The target is peptidase E from Clostridium; the sequence shown may be one domain of it.

Target sequence: MKLFLMGKQSADKDNPLNKALISEIKKGKGRIAYIPSSSEKSIEYYKDISDFYRELGYGEILFFDLGAQYNPGLITKLLNSDVIYLSGENTYKFLLLLRKRKLTEALKEFAKRNGIIVGVGGGSILLTQDISLSSLIYDNSYEALQTRGFGLTKFEVLPHWQENKVLLPKLIDYSINTEKNIYAFNDGYGVSMIGDRVEFYGDIINIKNGSVSVYKGNYKVF

Starting binder, the first parent: DLIYVITLTEEEYEKAYEKGITLDAVVDRALSSGHHHHQHIDLDGVDLDVEVEVPTARRRRRDV

Predicted complex (target, then binder):
């Protein structure tokens, strides 16, 4: 599997996480598919991401709407993409939309066949075993009764750490009560998972069984 | 390019939290002391035990 879990993607090509992502993608060929949790609220970020990938020589950027502009005729294009980009904030809304469109298993199979998935914000949480950690950040007004994520990682994530540092006591309690291993990270940074190898980019806060470890610096090997 | 890992147990974090000491302040003090193993640091009259290590990163391949 080739997973990249981030808060937001940096525009800086020299950013270490961006360098790692670029090394996995093939230049000037294929497709990036962009799936937002809210198409209307994501237009500005979509343009920024489109510009980033076009500058790398990617010829096609597919906008795949889960809402009012959903087109099932695009599913084959989506699943034959080089990169699937999951971008959203409310992880409950995102999961419910993907379930409504019956796309969760297809995206998991895409990852298992070494398709590259980039998860941003709530899209990063989707890749984990259980999205219930997102209730610390997002309103669960969407009444998601089952919080099982894609289950592609053995760890949980908390994006946007620079805005969520006050949640640390609750993260500690969560890590004890669920026995989950949590990685928290700032925007522009995050973690990669290539096969079984996890790499940290930027400062990563690891919360596990009540202990808090802070990884300072660019950690290239875990 | 040095990587530091600063670790607090739940007990040490609780001591800091009860006195309003942030994780960032603990990390900054631990890095200022220049140790690369178990440290006793003092922040605002609170003694904290932290682990500080510089992990030996596996040598990455030298492919060009």
């Amino acid at each position: 599997m080739k997973l990249f879990l981030m808060g937001k993607q940096s525009a800086d090509k020299d950013n270490p996480l961006n360098k790692a992502l670029i090394s996995e993608i093939k230049k000037g060929k294929g497709r990036i598919a962009y799936i937002p949790s809210s198409s209307e609220k994501s237009i500005e970020y979509y343009k920024d991401i489109s510009d980033f990938y076009r500058e790398l020589g990617y010829g096609e950027i597919l906008f795949f709407d889960l809402g009012a502009q959903y087109n099932p005729g695009l599913i084959t294009k989506l699943l034959n993409s080089d990169v699937i980009y999951l971008s959203g904030e409310n992880t409950y809304k995102f999961l419910l939309l993907l379930r409504k469109r019956k796309l969760t298993e297809a995206l998991k199979e895409f990852a298992k066949r070494n398709g590259i998935i980039v998860g941003v914000g709530g899209g990063s949480i989707l890749l984990t075993q259980d999205i219930s950690l997102s209730s610390l950040i997002y309103d669960n007004s969407y009444e998601a009764l089952q919080t099982r994520g894609f289950g592609l990682t053995k760890f949980e994530v908390l994006p946007h750490w620079q805005e969520n540092k006050v949640l640390l006591p609750k993260l500690i309690d969560y890590s004890i009560n669920t026995e989950k291993n949590i990685y928290a990270f700032n925007d522009g940074y995050g973690v990669s998972m290539i096969g079984d190898r996890v790499e940290f980019y930027g400062d990563i806060i690891n919360i596990k069984n009540g202990s808090v470890s802070v990884y300072k610096g660019n950690y290239k090997v875990f | 390019d040095l990587i530091y890992v600063i670790t607090l147990t739940e007990e040490e974090y609780e001591k800091a939290y009860e006195k309003g000491i942030t994780l960032d302040a603990v990390v900054d003090r631990a890095l200022s002391s220049g140790h690369h193993h178990h440290q006793h640091i003092d922040l605002d009259g609170v003694d904290l035990d932290v682990e500080v290590e510089v992990p030996t990163a596996r040598r990455r391949r030298r492919d060009v």

Every structure and every effect below is computed, each effect being read from a model's score for the interface, and no experiment has confirmed any of them.

Problem: The first candidate carries Y4W/L23A/L31M/R58D. In the parent, Tyr4 on the binder's first strand forms a backbone-backbone hydrogen bond with the target's Lys216. Leu23, on the second helix, nestles among Leu168, Ile205, Val212 and Val214, and Leu31 further along lies on Lys216. Arg58, in a loop, has no lasting contact. What happens when all four change?

Solution: The candidate is far inferior by the score, so the parent stays. The model finds no reliable placement for this binder, so no new contacts can be read. Shrinking Leu23 to alanine probably leaves a greasy pocket underfilled, though the edits are not separated.

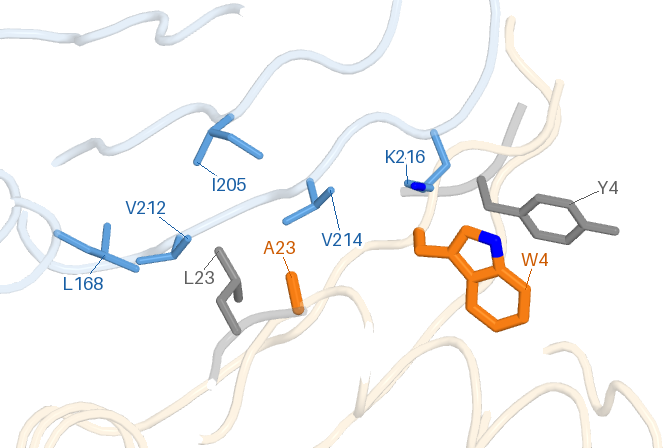
Y4W and L23A laid onto the parent's pose, with the old side chains gray, the new ones orange and the target's Leu168, Ile205, Val212, Val214 and Lys216 blue. Only one of the repeated predictions is pictured each time, with dashes for its possible hydrogen bonds; only those that persist from model to model count as bonds in the text.

Problem: The next candidate is V5I/D24G/V27L/R60K. Val5, on the first strand, rests on the target's Tyr215. On the second helix, Asp24 forms a salt bridge with Lys165 and Val27 touches Val214 and Lys216. Arg60, in the last loop, leans on Val221. Can the interface absorb these edits?

Solution: Binding is predicted to weaken greatly, and the parent is kept. Again the binder's placement is too uncertain to interpret. One plausible factor is D24G, since glycine has no charge to pair with Lys165.

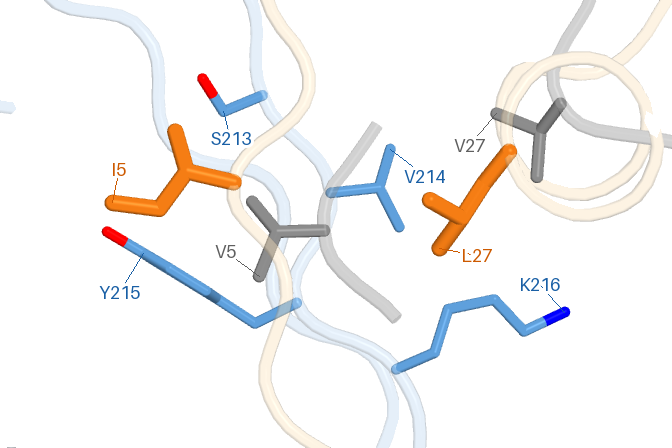
V5I and V27L beside the target's Ser213, Val214, Tyr215 and Lys216.

Problem: This candidate has a single edit, I3V. Ile3, near the start of the first strand, lies against the target's Asn218 and Tyr219. Does trimming it matter?

Solution: The score is essentially unchanged, and the parent remains. Val3 still meets Tyr219 but no longer Asn218. Valine is only slightly smaller and just as greasy, which may be why so little changes.

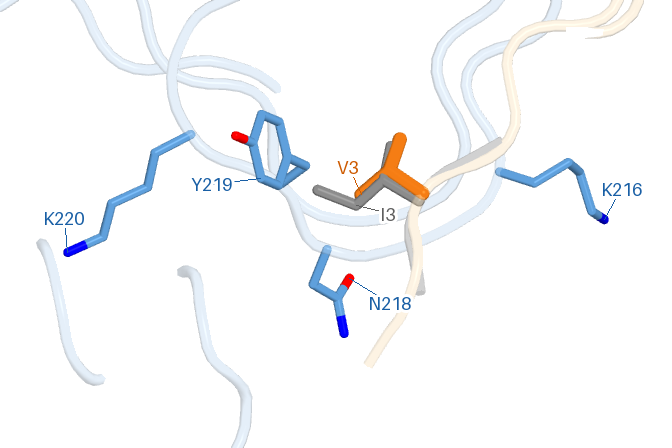
I3V beside the target's Lys216, Asn218, Tyr219 and Lys220.

Problem: Now the candidate is I3L/L8F/R58I/R60H. Ile3 touches Asn218 and Tyr219, Leu8 at the far end of the strand makes a backbone-backbone hydrogen bond with Val212, Arg58 is idle, and Arg60 rests on Val221. Is a larger ring at position 8 welcome?

Solution: The modelled interaction gets much weaker, so nothing is carried forward. Phe8 keeps the backbone bond and adds side-chain contact with Val212, but the binder's Leu23 loses its own contact there. Leu3 only grazes Lys216, Gly217 and Lys220, His60 only grazes Arg197, and Ile58 stays idle. The bulk of Phe8 may be crowding Leu23, but the other edits could contribute.

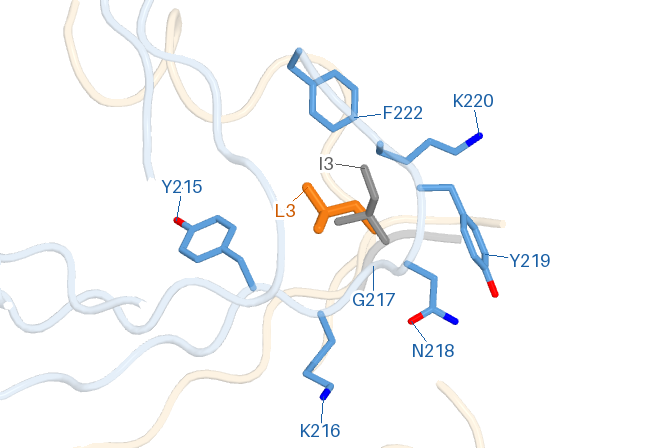
I3L beside the target's Tyr215, Lys216, Gly217, Asn218, Tyr219, Lys220 and Phe222.

Problem: R58E is the only edit in this candidate. It reverses the charge of a loop residue that has no steady partner on the target. Does the charge matter?

Solution: Hardly at all; the candidate scores level with the parent, which stays. Glu58 has no steady contact either, which probably explains the indifference.

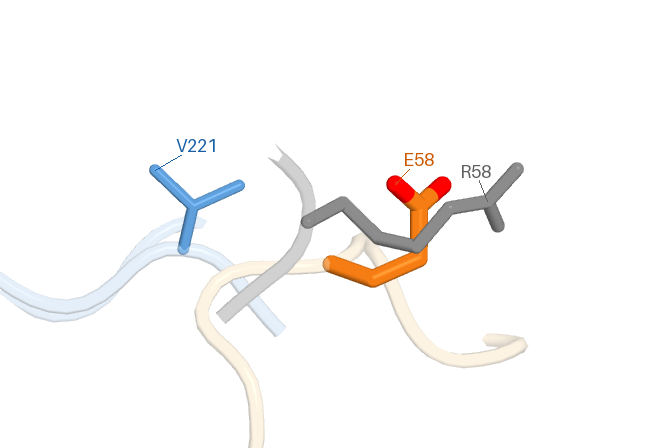
R58E near the target's Val221.

Problem: The candidate V5T/Y17A touches two places. Val5 lies on the target's Tyr215, while Tyr17, on the binder's first helix, covers Pro169. Which contacts survive?

Solution: The candidate is inferior by the score, and the parent holds. Thr5 still rests on Tyr215, but Ala17 reaches nothing steadily. Losing the large aromatic ring over Pro169 is the likelier cause, although the pair is not tested separately.

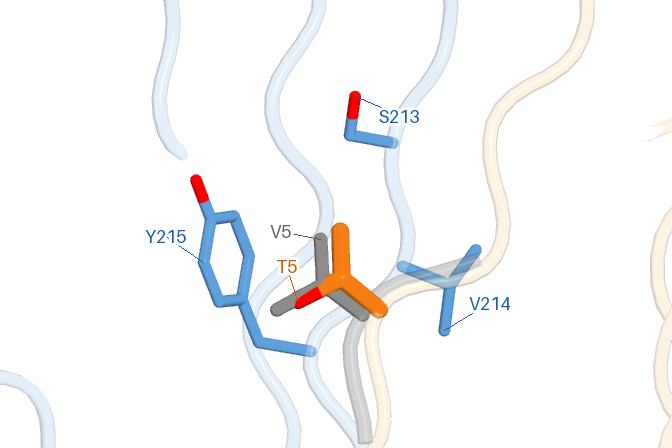
V5T beside the target's Ser213, Val214 and Tyr215.

Problem: Here the edits are I3K/V5F/T7V/L23K. Ile3 touches Asn218 and Tyr219, Val5 touches Tyr215, Thr7 hydrogen-bonds to Ser213, and Leu23 sits among Leu168, Ile205, Val212 and Val214. Can two lysines and a phenylalanine fit?

Solution: The model predicts much weaker binding, and the parent is unchanged. No trustworthy pose emerges. Lysine at 23 would put a charge among greasy target residues, a probable but unisolated cost.

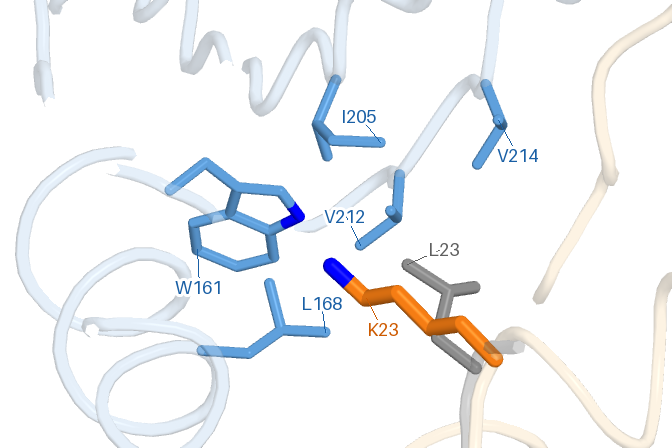
L23K laid onto the parent's pose beside the target's Trp161, Leu168, Ile205, Val212 and Val214.

Problem: L8Y stands alone in this candidate. Leu8 bonds to the target's Val212 through its backbone. If the backbone does the bonding, is the side chain free to change?

Solution: It is not: the candidate is far inferior by the score, and the parent stays. The binder's position can no longer be predicted with confidence. Tyrosine is larger and more polar than leucine, and probably does not suit this spot.

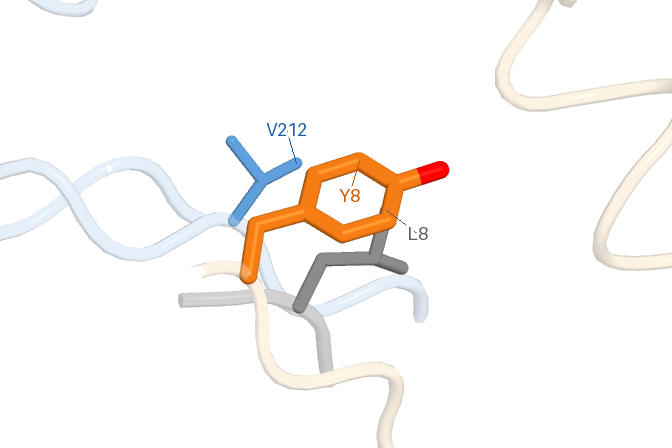
L8Y laid onto the parent's pose beside the target's Val212.

Problem: The candidate I3D/R60Y puts a negative charge on the first strand and a ring in the last loop. Ile3 touches Asn218 and Tyr219; Arg60 touches Val221. Do the edits add up to anything?

Solution: The score barely moves, so the parent is retained. The binder shifts in its modelled pose. Asp3 only brushes Lys216, Gly217, Asn218 and Lys220, while Tyr60 settles on Phe222. That aromatic contact may offset the weaker hold at position 3.

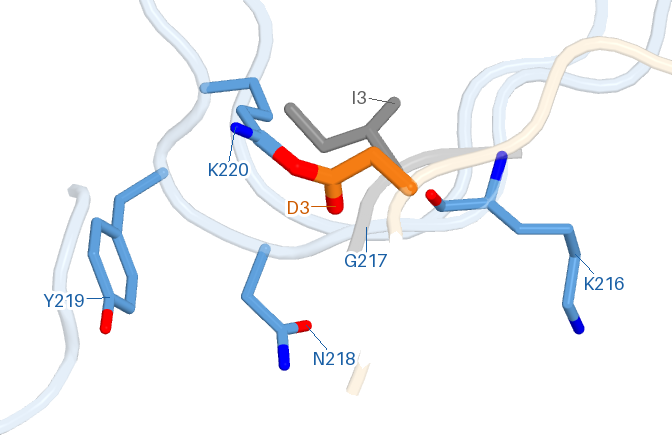
I3D beside the target's Lys216, Gly217, Asn218, Tyr219 and Lys220.

Problem: Y4W, seen earlier in a group, is now the candidate's only edit. Tyr4 holds Lys216 by a backbone-backbone hydrogen bond. Does a bigger ring help?

Solution: Predicted binding is about the same, and the parent stays. Trp4 keeps the bond and also lies against Lys216. One aromatic residue replaces another, which may explain the small effect.

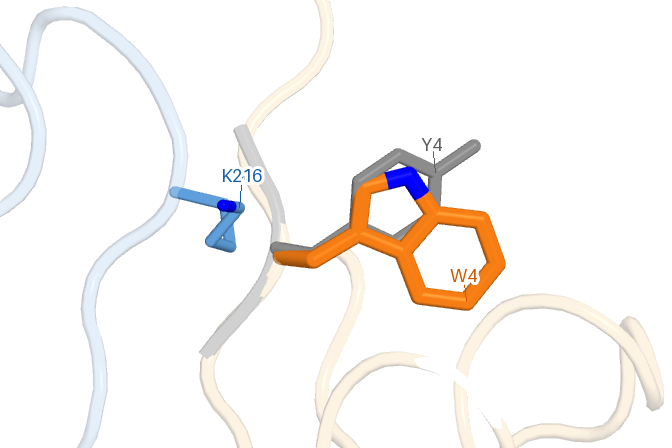
Y4W beside the target's Lys216.

Problem: The candidate Y4W/E14F adds a second edit. Tyr4 makes its backbone bond to Lys216; Glu14, on the first helix, has no steady partner. What might a phenylalanine find there?

Solution: The modelled interaction gets stronger, and this candidate becomes the parent. Phe14 lands on the target's Pro169 and Ile172, Trp4 keeps its backbone bond, and the binder's Ile3 gains Phe222. Since Y4W alone changes little, the gain probably depends on E14F, which puts a greasy ring against greasy residues.

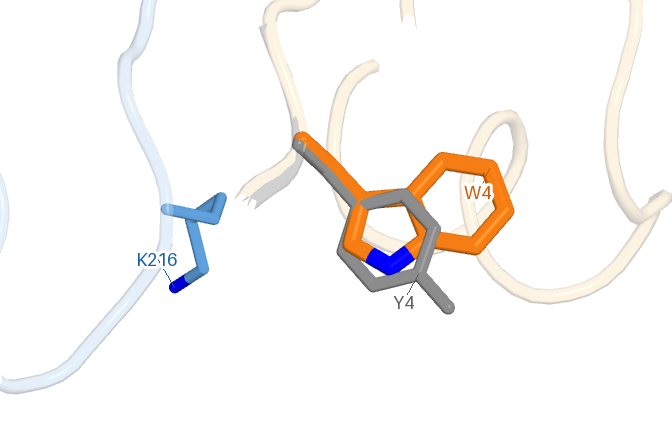
Y4W beside the target's Lys216.

Problem: From the new parent comes D1P/I3V. Asp1, at the loose start of the chain, just grazes Asn218, and Ile3 now lies on Lys220 and Phe222. Is this end sensitive?

Solution: Apparently not; the score stays level, and so does the parent. Pro1 still grazes Asn218, and Val3 moves to Asn218 and Tyr219. A small greasy residue at 3 seems able to find alternative neighbours.

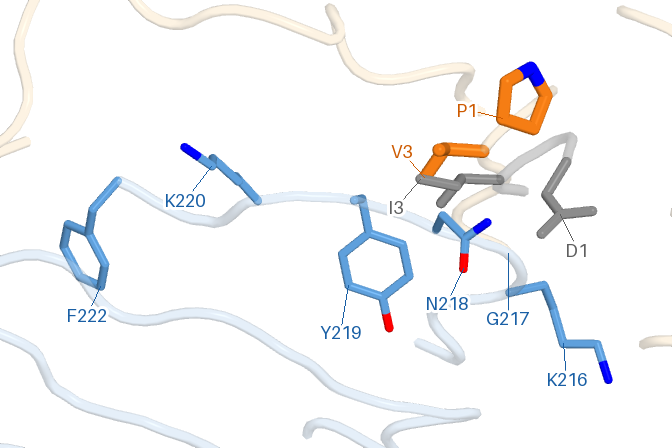
D1P and I3V beside the target's Lys216, Gly217, Asn218, Tyr219, Lys220 and Phe222.

Problem: I6V is a lone edit in the middle of the first strand. Ile6 makes a backbone-backbone hydrogen bond with the target's Val214. Does losing a little bulk disturb it?

Solution: Predicted binding is nearly unchanged, and the parent stays. Val6 keeps the bond, though the pose shifts and the binder's Ile3 trades Phe222 for Tyr219. The two side chains are alike in size and greasiness, a likely reason for the small effect.

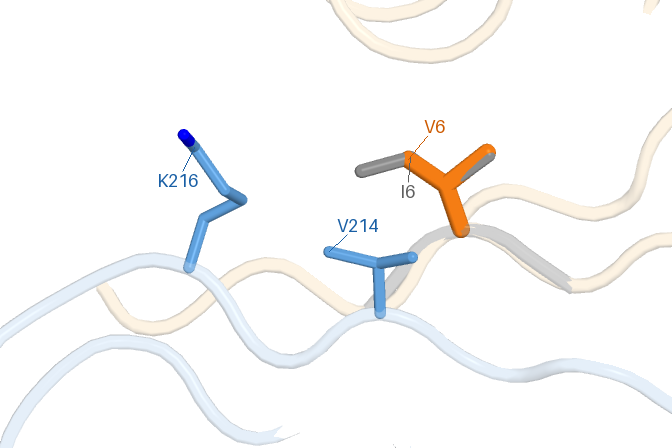
I6V beside the target's Val214 and Lys216.

Problem: The candidate D1F/F14L/L23H/R58L makes four edits. Asp1 grazes Asn218, Phe14 lies on Pro169 and Ile172, Leu23 fits against Leu168, Val212 and Val214, and Arg58 now makes a backbone-backbone hydrogen bond with Phe222. What survives?

Solution: Binding is predicted to weaken greatly, and the parent is kept. The model offers no dependable pose. Histidine is more polar than leucine and may suit the pocket at 23 poorly, but three other edits share the blame.

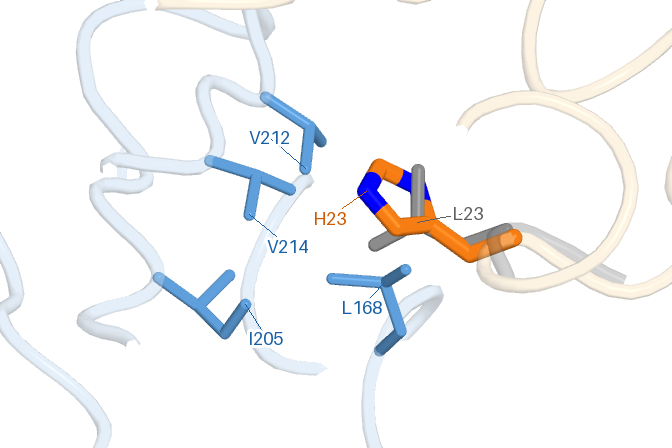
L23H beside the target's Leu168, Ile205, Val212 and Val214.

Problem: P55V alone changes the binder's third strand. In the current parent, Pro55 has no steady contact with the target. Can such an edit register?

Solution: It does: the candidate is superior by the score and becomes the parent. Val55 has no steady contact either, so the contacts do not explain the gain.

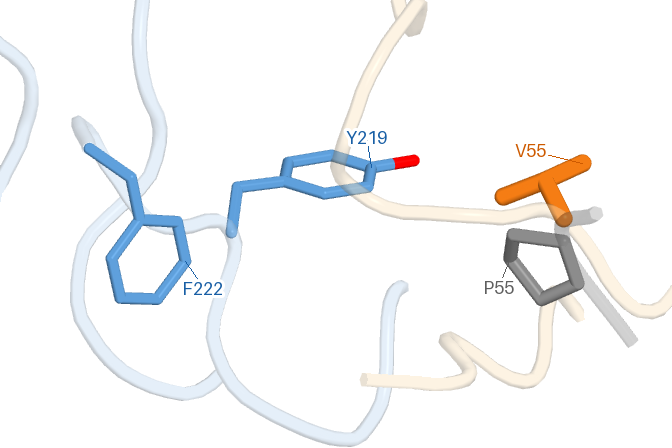
P55V near the target's Tyr219 and Phe222.

Problem: The candidate W4E/V5I/I6V/E10R reworks the first strand and the start of the first helix. Trp4 and Ile6 make backbone-backbone hydrogen bonds with Lys216 and Val214, and Val5 touches Tyr215. Glu10 touches Ile172, Ile176 and Gly210, bonds to Gly210 through its backbone, and sits near Asp173, which has the same charge. What does arginine do there?

Solution: The modelled interaction strengthens, and all four edits pass into the new parent. Both strand bonds persist, and Ile5 stays on Tyr215. Arg10 keeps Ile172 and Gly210, including the backbone bond, and forms a salt bridge with Asp173. Elsewhere, Ile3 loses Tyr215 and Leu31 loses Lys216. Replacing repulsion with attraction at position 10 is a likely contributor, but the edits arrive together.

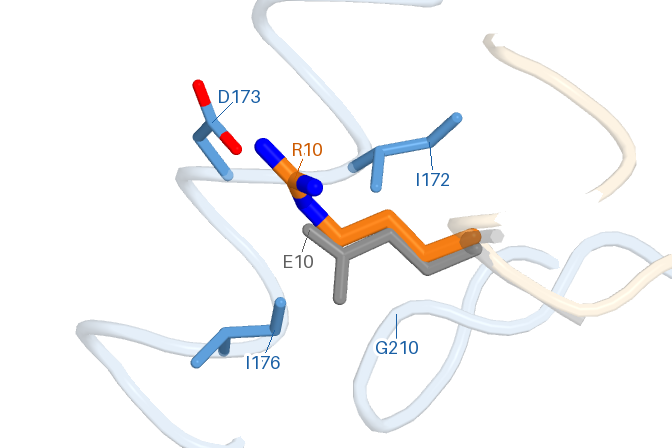
E10R beside the target's Ile172, Asp173, Ile176 and Gly210.

Problem: Next is I3Y/L8S/Y17S/R61W. Ile3 touches Lys220 and Phe222, Leu8 keeps its backbone bond to Val212, Tyr17 covers Pro169, and Arg61 is idle. Can new rings at 3 and 61 pay for the losses?

Solution: They do not; the candidate is far inferior by the score, and the parent stays. Tyr3 reaches Phe200, Tyr215, Lys216 and Gly217, and Trp61 reaches Lys154, Asp196 and Val198. Ser8 keeps the backbone bond, and Leu31 regains Lys216. But the pose shifts, Ser17 touches nothing steadily, Arg10 loses its salt bridge, Tyr13 loses Pro169 and Phe14 loses Ile172. The new contacts probably cost too many on the first helix.

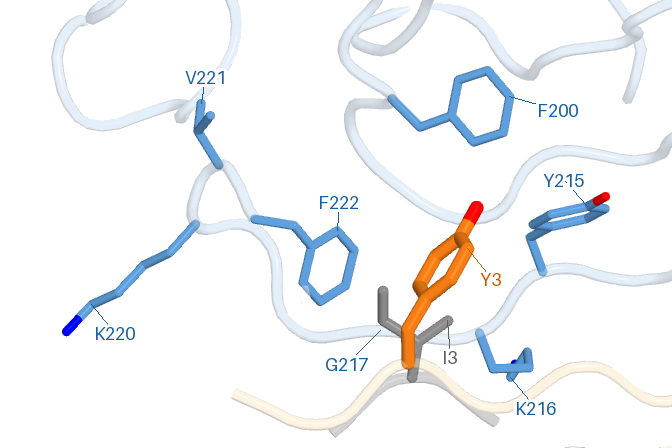
I3Y beside the target's Phe200, Tyr215, Lys216, Gly217, Lys220, Val221 and Phe222.

Problem: The candidate T7Q/F14W/L31Q/R61M alters four sites. Thr7 touches and hydrogen-bonds to Ser213, Phe14 lies on Pro169 and Ile172, Leu31 grazes Lys216, and Arg61 is idle. Are longer or larger side chains tolerated?

Solution: Predicted binding becomes much weaker, and the parent stands. Gln7 still touches Ser213 but loses the hydrogen bond; Trp14 keeps Pro169 but not Ile172. Gln31 and Met61 only skim Lys216 and Arg197, and the binder's Arg60 loses Phe222. The lost hydrogen bond may matter, though no single edit can be blamed.

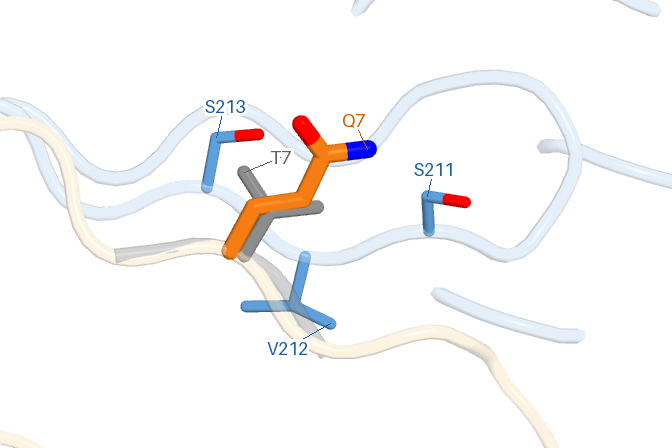
T7Q beside the target's Ser211, Val212 and Ser213.

The overall best is therefore the parent formed by W4E/V5I/I6V/E10R on top of E14F and P55V. It is far superior to the starting binder by the score.

Final binder: DLIEIVTLTREEYFKAYEKGITLDAVVDRALSSGHHHHQHIDLDGVDLDVEVEVVTARRRRRDV

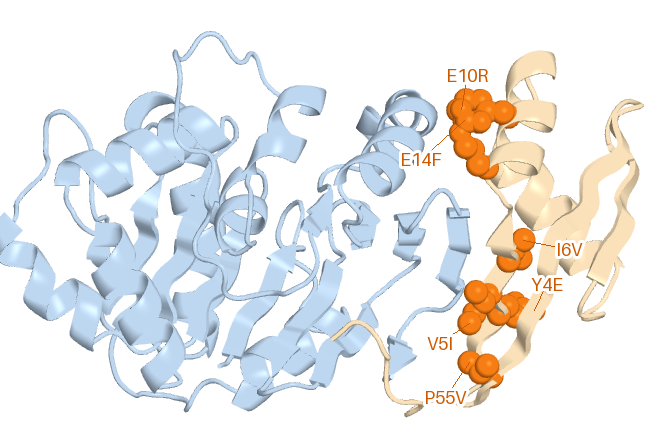
The whole final complex, with the target pale blue, the binder pale orange and the side chains that differ from the start shown as orange spheres.

What does this target want from a binder? The predictions favor a first strand that keeps its backbone bonds to Lys216, Val214 and Val212 through positions 4, 6 and 8. Position 4 accepts tyrosine, tryptophan or glutamate, and position 6 accepts isoleucine or valine. Position 8 favors leucine: tyrosine alone is costly, and phenylalanine and serine appear only in poor groups. Position 3 tolerates valine, position 5 suits valine or isoleucine against Tyr215, and threonine at 7 keeps its bond to Ser213.

On the first helix, the predictions favor aromatic residues at 13, 14 and 17 over Leu168, Pro169 and Ile172, though position 13 is never varied. Arginine at 10 suits Asp173. On the second helix, leucine at 23 fits the greasy patch of Leu168, Val212 and Val214, and aspartate at 24 pairs with Lys165.

It seems wise to avoid small, polar or charged residues at 23, loss of the ring at 17, and a negative charge facing Asp173. The evidence for these is shared with other edits. Position 58 matters little when changed to glutamate alone, and valine at 55 helps for reasons the contacts do not show.